Recognition of a bacterial DNA alkylation repair protein by a minibinder

The starting design is an 82-residue minibinder that lays its first two helices against a mostly helical site on a bacterial DNA alkylation repair protein. All structures and effects described here are computed, with each outcome drawn from a comparison of modelled interfaces and none from measurement.

Target, possibly a single domain of the protein: MRWLRQQISDAAVQRWARRNDLWWRRAALVATTVLNTKSHGGQGDTARTLAIATLLVADSEDMIVKALSWGLRCLAPWDPHAVELFLAQHDENLAARVKREVRNKLETGLKNPPMRT

Starting design: MSKEEVKKALSKALFLAVVAHIKSGGKGSSKILEKLDKIYELIDSDKLKEAFEIFEELRKEIPPSKELIDLMEKLAKYFKEN

Predicted complex (target, then binder):
Amino acid sequence: MRWLRQQISDAAVQRWARRNDLWWRRAALVATTVLNTKSHGGQGDTARTLAIATLLVADSEDMIVKALSWGLRCLAPWDPHAVELFLAQHDENLAARVKREVRNKLETGLKNPPMRT
Amino acid sequence: MSKEEVKKALSKALFLAVVAHIKSGGKGSSKILEKLDKIYELIDSDKLKEAFEIFEELRKEIPPSKELIDLMEKLAKYFKEN
Repeated sequence: MRWLRQQISDAAVQRWARRNDLWWRRAALVATTVLNTKSHGGQGDTARTLAIATLLVADSEDMIVKALSWGLRCLAPWDPHAVELFLAQHDENLAARVKREVRNKLETGLKNPPMRT
Repeated sequence: MSKEEVKKALSKALFLAVVAHIKSGGKGSSKILEKLDKIYELIDSDKLKEAFEIFEELRKEIPPSKELIDLMEKLAKYFKEN
């Protein structure tokens, strides 16, 4: 099965995620959101999403951390249990921002719920 | 222009094309993303004749966006210099 309305193969997206160039790694994570967004024909795809996310769990680049949070938050409504397990499994390697934003999404439906101050 | 500079221009252009594809609801042309990926791989492997052939195809298909026009100019310069 191909990504982005069948334009890009699994192998290509996996290759992007492994490149040294952060723009390719960012593109790989952003591509996962298509699988998990109803308006783009997505029906939820835990396996493909977490395969890419796992390759990038320890990536500390700000653009990658933001994209990882976004990809996991898009998957969360489809498979909240798998996302919870992923956070637990990779707790030591995941950036704090990813864990905070994804947990907020899982618990409240919001990336940044209303907070004091 | 160095090989690394042109590769970075390609990677940024690919990212922006992915975002545009998502924003259009997945209705954009499929060929641009595939060709950018191929050009990147071929330049990285120093297969410049093959990369140039795909560049020529891409040039004929490009809708005018500022980012893609800028990329096309950089690629043309790179192929001329190498």

The binder's first helix sets Leu14, Phe15 and Val18 against an aromatic patch formed by target Trp16, Trp23 and Trp24. Its second helix pairs Asp37 and Glu41 with target Arg15 and Arg19, and the connecting loop lies beside the target's N-terminal segment. Every mutation is in the binder. Each variant is made from and compared with the parent, the best design so far, and its mutations are kept only where stated.

1. His21→Met and Ser30→Val replace a histidine hydrogen-bonded to the backbone of target Leu4 and a serine resting on target Gln7. The pair is predicted to be neutral. Met21 finds no lasting partner, while Val30 touches target Gln7 and Ile8, so added nonpolar contact may offset the lost bond.

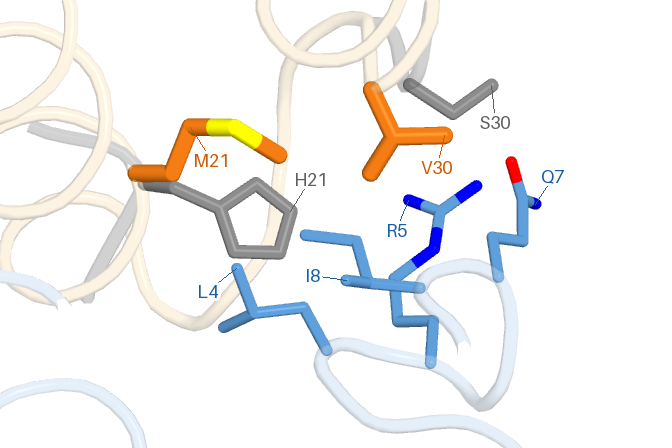
Ser30→Val and His21→Met near target Leu4, Gln7 and Ile8, with old side chains gray, new ones orange and target residues blue. These views use one predicted model apiece and draw its polar contacts as dashes; the text follows the consensus of the predictions, so the two can differ.

2. Leu33→Phe and Asp37→Glu alter the second helix, where Leu33 touches target Ile8, and Asp37 pairs with the target arginines and hydrogen-bonds to Trp16. Predicted affinity rises sharply, and this variant becomes the parent. Phe33 stays on Ile8, and Glu37 keeps the salt bridges without the Trp16 bond. New hydrogen bonds join binder Tyr40 to target Asp21 and the binder's Gly26 backbone to target Gln7. The larger side chains may seat the binder better, though neither can be credited alone.

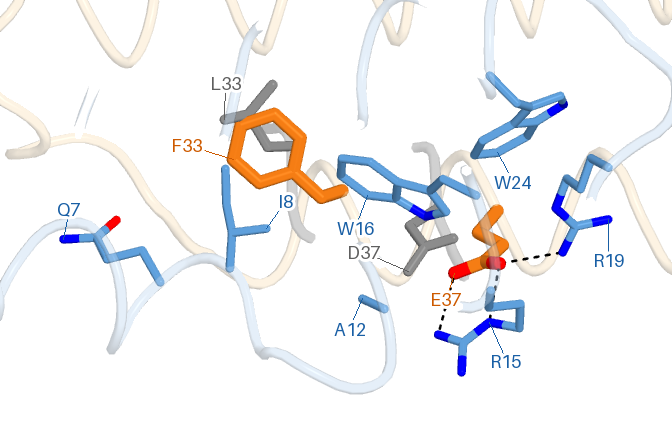
Asp37→Glu and Leu33→Phe with target Ile8, Arg15, Trp16, Arg19 and Trp24.

3. Lys7→Glu reverses a charge at the fringe of target Asp21, and Lys replaces a side chain lying on target Trp16 and Trp24 in Leu14→Lys. The combination is computed to be highly unfavorable. Lys14 forms a salt bridge with Asp21 but leaves Trp16, as does binder Val18. The new ion pair probably cannot repay the cost of bringing a charge into the aromatic patch.

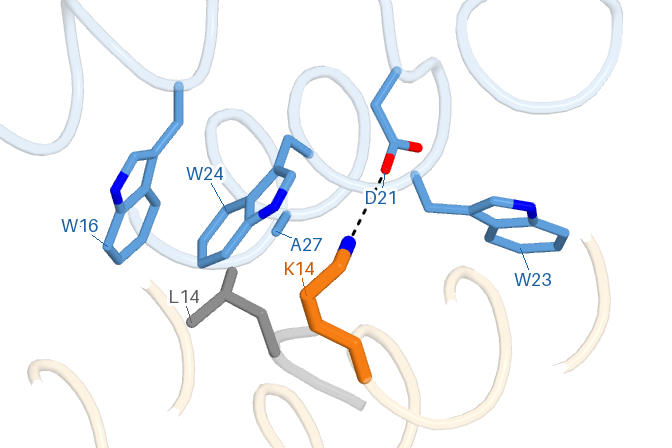
Leu14→Lys among target Trp16, Asp21 and Trp24.

4. Gly25→Ser changes a loop residue with no regular partner, and Tyr40→Leu replaces a ring that rests on target Trp24 and hydrogen-bonds to Asp21. Together they are expected to reduce affinity greatly. The Ser25 backbone bonds to target Arg5, but Leu40 retains only Trp24, and binder Glu41 parts from target Arg19. These polar losses may account for the decline.

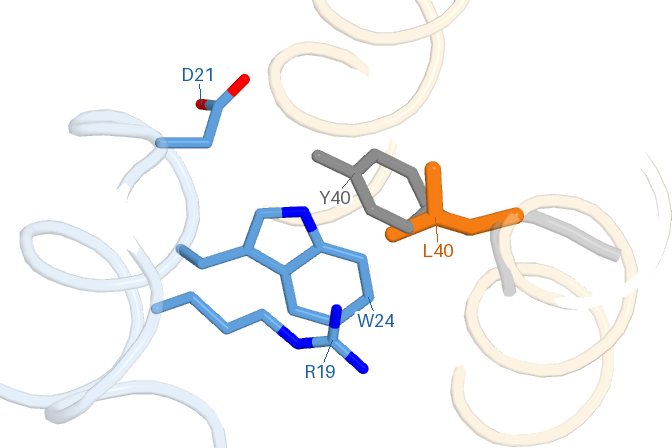
Tyr40→Leu beside target Arg19, Asp21 and Trp24.

5. Leu14→Met and Glu37→Arg change the leucine on target Trp16 and Trp24 and the glutamate paired with target Arg15 and Arg19. Predicted affinity falls steeply. No reliable binding arrangement emerges, so new contacts cannot be assigned. Repulsion between Arg37 and the target arginines is a plausible cause.

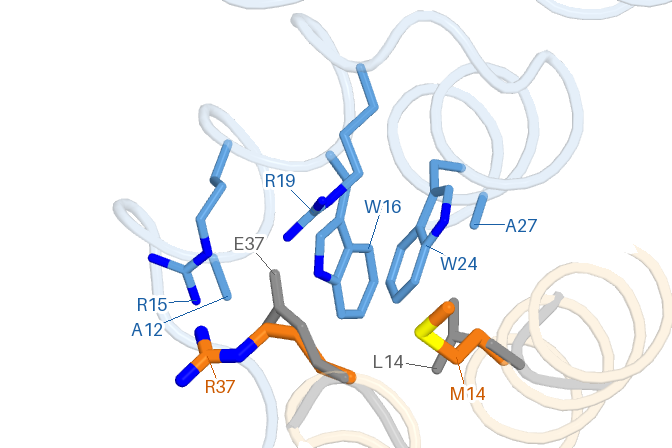
Glu37→Arg and Leu14→Met overlaid on the parent's pose, with target Arg15, Trp16, Arg19 and Trp24.

6. Leu14→Tyr, Gly25→Ile, Ser29→Gln and Tyr40→Phe come together. In the parent, Leu14 and Tyr40 share target Trp24, Tyr40 bonds to Asp21, Ser29 grazes target Gln7, and Gly25 is unengaged. The set is predicted to be strongly deleterious. The binder's placement becomes uncertain, perhaps through crowding at position 14 or loss of the Tyr40 hydroxyl.

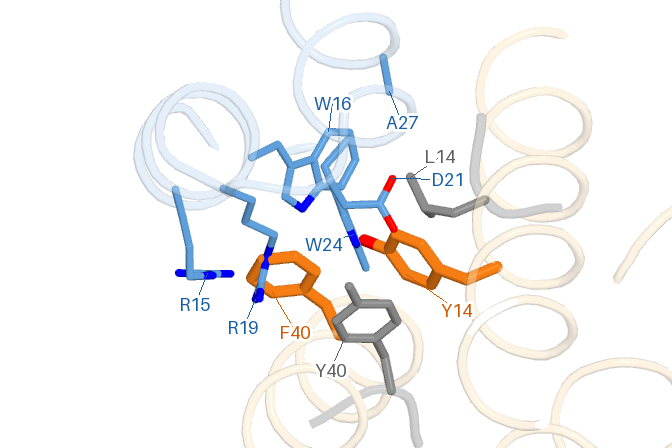
Tyr40→Phe and Leu14→Tyr overlaid on the parent's pose, with target Trp16, Asp21 and Trp24.

7. Lys27→Gly removes a loop side chain that skims target Gln7, and Glu41→Leu replaces a salt-bridge partner of target Arg19. The result is computed to be unfavorable. Gly27 makes no persistent contact, and Leu41 lies against Arg19 without balancing its charge, which suggests that packing is a poor substitute for the ion pair.

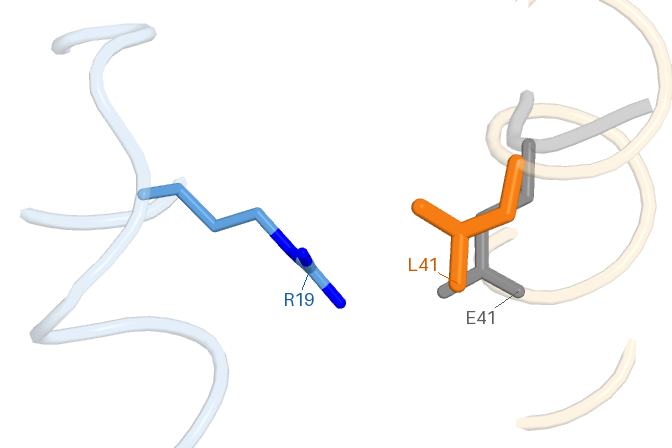
Glu41→Leu next to target Arg19.

8. Ser11→Val and Gly28→Ser affect small residues: Ser11 hydrogen-bonds to target Asp21 beside Trp24, and the Gly28 backbone bonds to target Gln7. A large loss of affinity is predicted. The complex cannot be modelled with confidence. Valine lacks the hydroxyl that Asp21 accepts, and serine may restrict the loop, so either could be responsible.

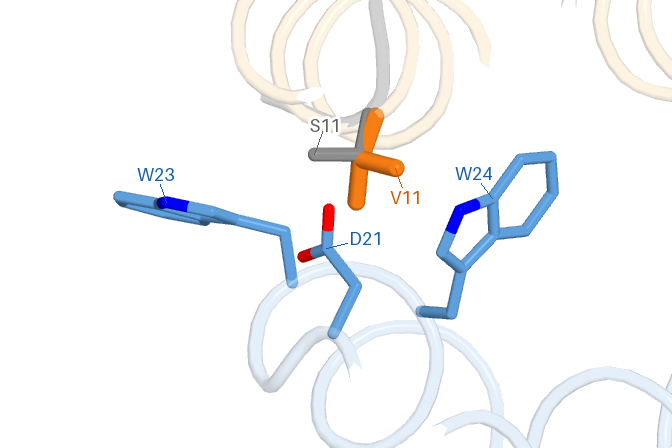
Ser11→Val overlaid on the parent's pose, with target Asp21, Trp23 and Trp24.

9. Gly26→Lys and Glu41→Lys replace a glycine whose backbone bonds to target Gln7 and the acid paired with target Arg19. Predicted affinity falls. Lys26 only brushes target Arg5, while Lys41 sits near target Arg15 and Arg19, where like charges probably repel.

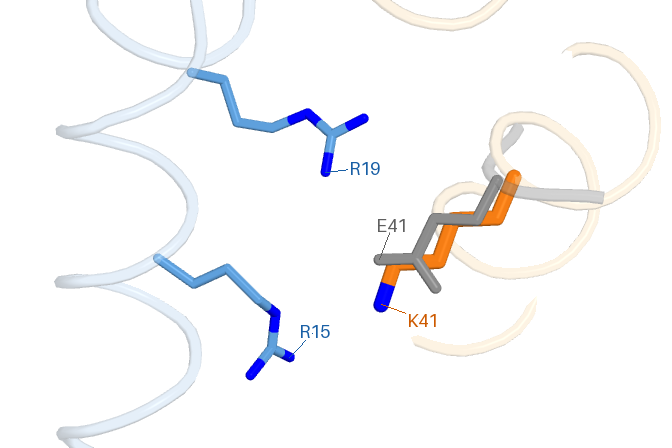
Glu41→Lys with target Arg15 and Arg19.

10. Gly25→Asn and Ser30→His enlarge the unengaged loop glycine and the serine on target Gln7. Affinity is expected to stay about level. Asn25 touches target His40 and bonds through its backbone to Arg5, but His30 scarcely reaches Gln7, and binder Gly26 loses its bond there. Gains and losses appear to cancel.

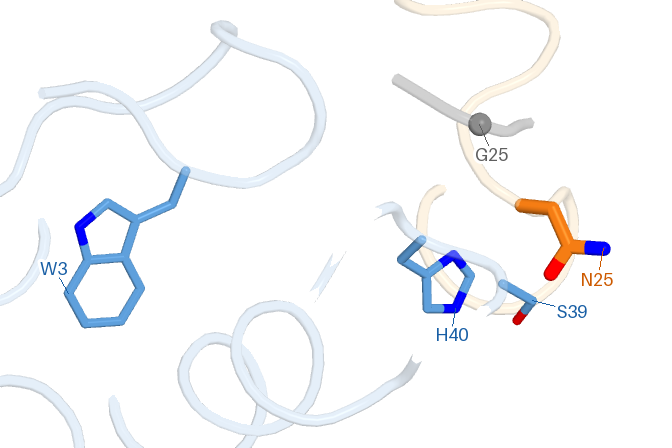
Gly25→Asn near target Trp3, Ser39 and His40.

11. Phe15→Leu changes a ring spread over target Trp23, Arg26, Ala27 and Val30, and Tyr40→Phe changes the ring bonded to target Asp21. This variant is predicted to be deleterious. Leu15 keeps only Ala27 and Val30, and Phe40 meets target Asp21, Trp23 and Trp24 without a hydrogen bond. Binder Leu14 also leaves target Trp16. Both the missing bond and the rearranged packing may contribute.

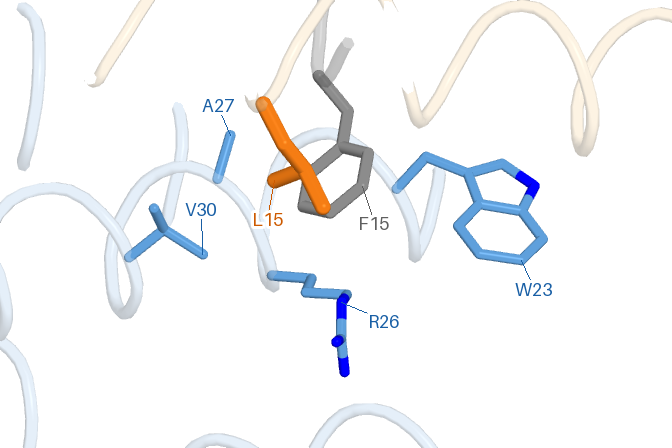
Phe15→Leu with target Trp23, Arg26, Ala27 and Val30.

12. Ser11→Gln lengthens a hydrogen-bond partner of target Asp21, while Glu41→Ala shortens the side chain paired with target Arg19. The mutations are computed to be very unfavorable. Gln11 keeps the bond and adds packing, yet Ala41 is out of contact and binder Glu37 also loses its salt bridge to Arg19. Leaving that arginine unpaired is a likely cost.

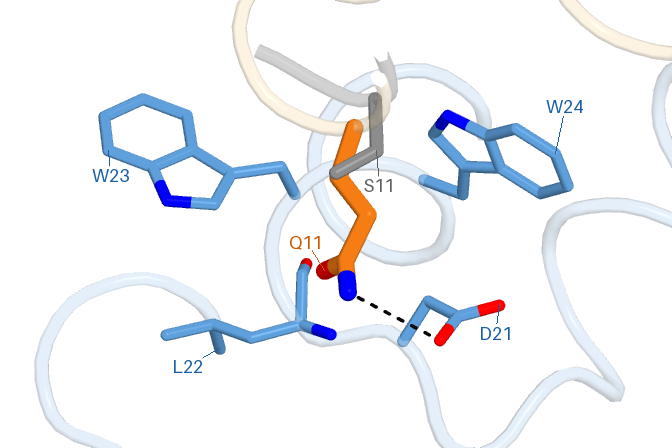
Ser11→Gln beside target Asp21, Trp23 and Trp24.

13. Lys8→Arg and Leu14→Asn change a lysine at the edge of target Asp21 and Trp23 and the leucine on target Trp16 and Trp24. The pair is predicted to be beneficial, and both pass into the new parent. Arg8 forms a salt bridge with Asp21, Asn14 keeps the tryptophan contacts, and binder Val18 reaches target Leu4. The ion pair may help, as may a compact, uncharged residue at position 14.

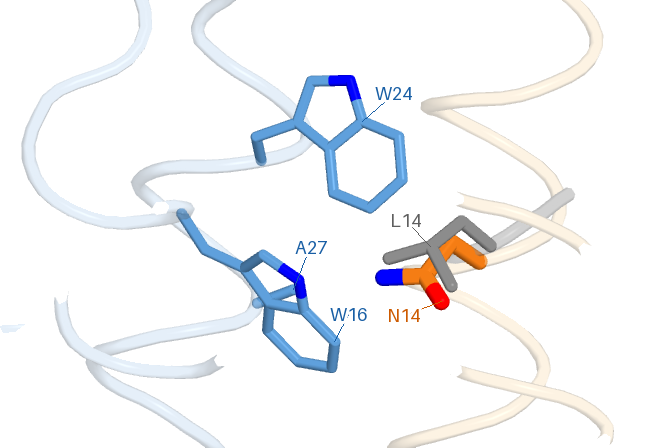
Leu14→Asn with target Trp16, Trp24 and Ala27.

14. Ser11→Tyr, Ser29→Ala, Lys31→Ser and Glu37→Arg are combined. In this parent, Ser11 bonds to target Asp21, Glu37 engages target Arg15, Trp16, Arg19 and Trp24, and the others make little or no contact. Predicted affinity drops markedly. No dependable model of the complex results. As in variant 5, Arg37 may repel the target arginines, and tyrosine may be too bulky for position 11.

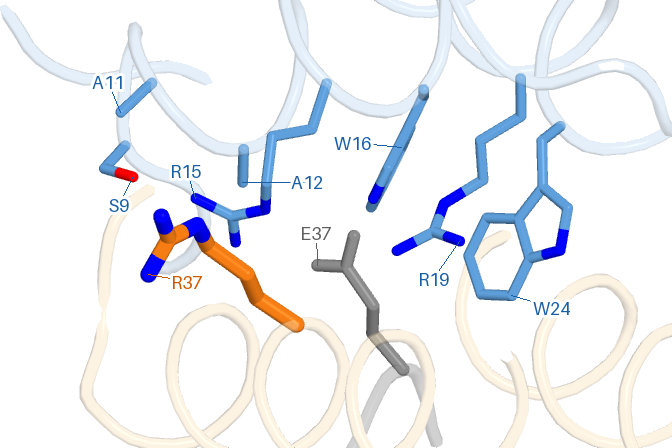
Glu37→Arg overlaid on the parent's pose, with target Arg15, Trp16, Arg19 and Trp24.

15. His21→Trp, Ile22→Val, Ser30→Thr and Leu36→Phe span both helices. His21 bonds to the backbone of target Leu4, Ile22 touches target Leu4, Val30 and His40, and Ser30 and Leu36 graze target Gln7 and Trp24, respectively. The set is expected to enhance affinity and is carried forward. Trp21 lies on target Gln7, Ile8 and Val34, and Thr30 on target Gln6 through Ile8. Val22 keeps Val30 and a backbone bond to His40, while Phe36 remains marginal. Broader packing on the target's N-terminal loop plausibly outweighs the loss of Leu4.

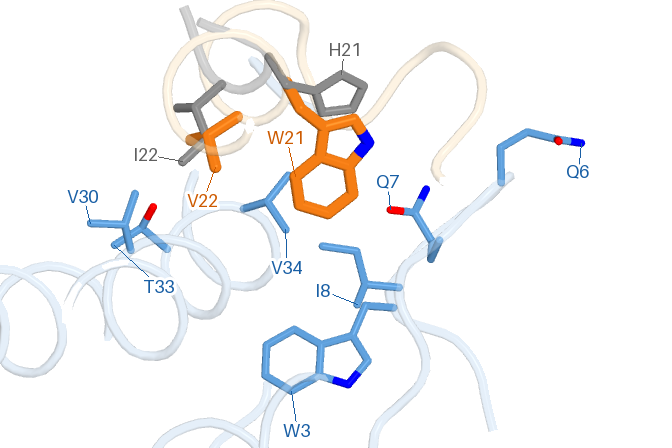
Ile22→Val and His21→Trp with target Gln7, Ile8, Val30 and Val34.

16. Arg8→Asn and Phe15→Ile replace the arginine paired with target Asp21 and the ring on target Trp23, Arg26 and Ala27. They are expected to reduce affinity. Asn8 hardly reaches Asp21, whereas Ile15 keeps the ring's partners and adds target Val30. The lost charge or a poorer fit of the branched side chain may matter, but the contacts do not settle which.

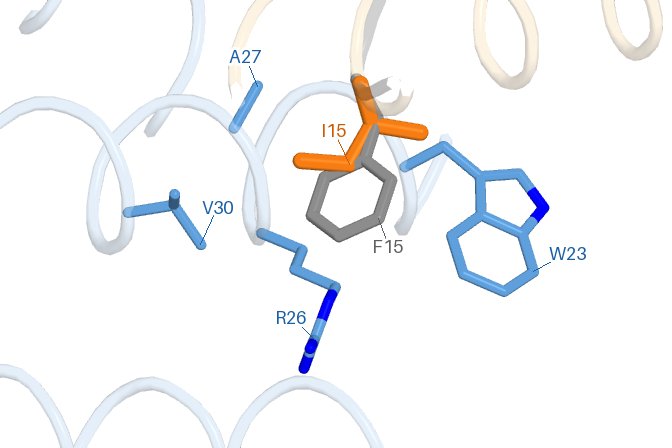
Phe15→Ile against target Trp23, Arg26, Ala27 and Val30.

17. Phe15→Ser, Lys23→Thr, Gly26→Gln and Tyr40→Trp change the rings on target Trp23 and Trp24, along with residues in glancing contact near target His40 and Val34. The net effect is computed to be neutral. Ser15 keeps only Trp23, Thr23 stays peripheral, and Trp40 trades the bond to target Asp21 for packing on Arg19. Gln26 touches Val34 and bonds to the His40 backbone, and binder Val19 reaches target Val30. These additions may compensate for the smaller residue at position 15.

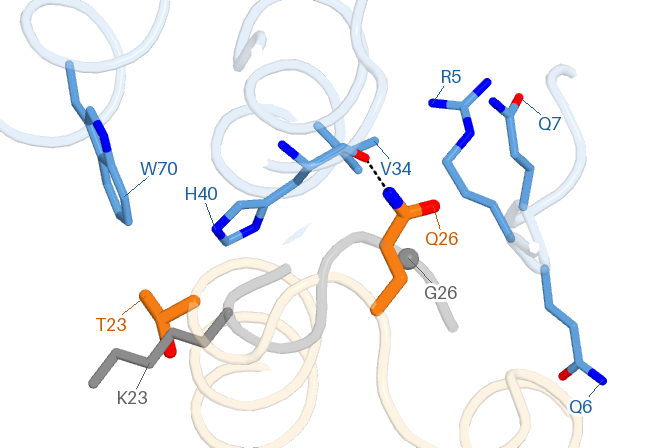
Gly26→Gln and Lys23→Thr near target Val34, His40 and Trp70.

18. Arg8→Lys restores the original residue opposite target Asp21, and Pro64→Asp alters a loop position with no regular target contact. Predicted affinity is essentially unchanged. Lys8 loses the salt bridge and Asp64 finds no partner. That bridge therefore seems dispensable, which cautions against crediting it alone for variant 13.

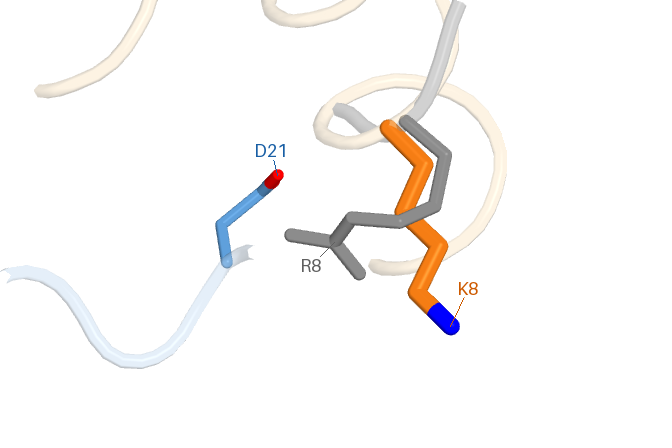
Arg8→Lys opposite target Asp21.

The best design overall is variant 15, which carries Lys8→Arg, Leu14→Asn, His21→Trp, Ile22→Val, Ser30→Thr, Leu33→Phe, Leu36→Phe and Asp37→Glu. Its interface is modelled with confidence and is predicted to be far more favorable than that of the starting design.

Final design: MSKEEVKRALSKANFLAVVAWVKSGGKGSTKIFEKFEKIYELIDSDKLKEAFEIFEELRKEIPPSKELIDLMEKLAKYFKEN

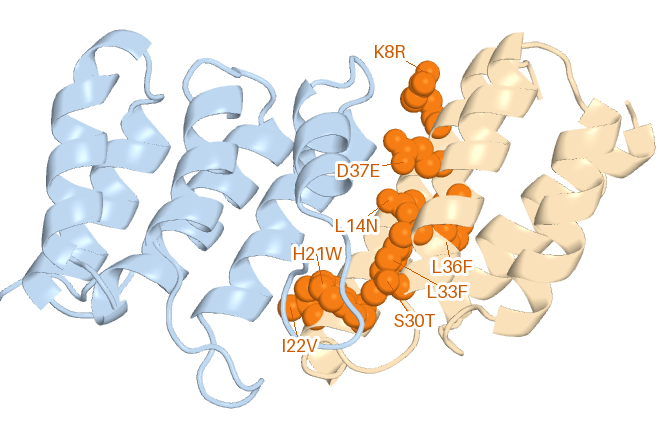
The final complex, with the target pale blue, the binder pale orange and side chains that differ from the start as orange spheres.

Against this target, the predictions favor glutamates at binder positions 37 and 41, facing target Arg15 and Arg19, and the hydroxyls of binder Ser11 and Tyr40, facing target Asp21. On the target's tryptophan patch they favor a compact, uncharged residue at binder position 14 and phenylalanine at 15, although changes elsewhere can apparently make up for replacing Phe15 and Tyr40. Around target Gln7 and Ile8 they favor broad packing from binder Trp21, Thr30 and Phe33. Either arginine or lysine appears to serve at position 8.

The predictions disfavor variants with positive charge at 14, 37 or 41, without the acid at 41, or with a larger residue in place of Ser11. Since every variant combines mutations, these preferences are inferences, firmest where several variants agree.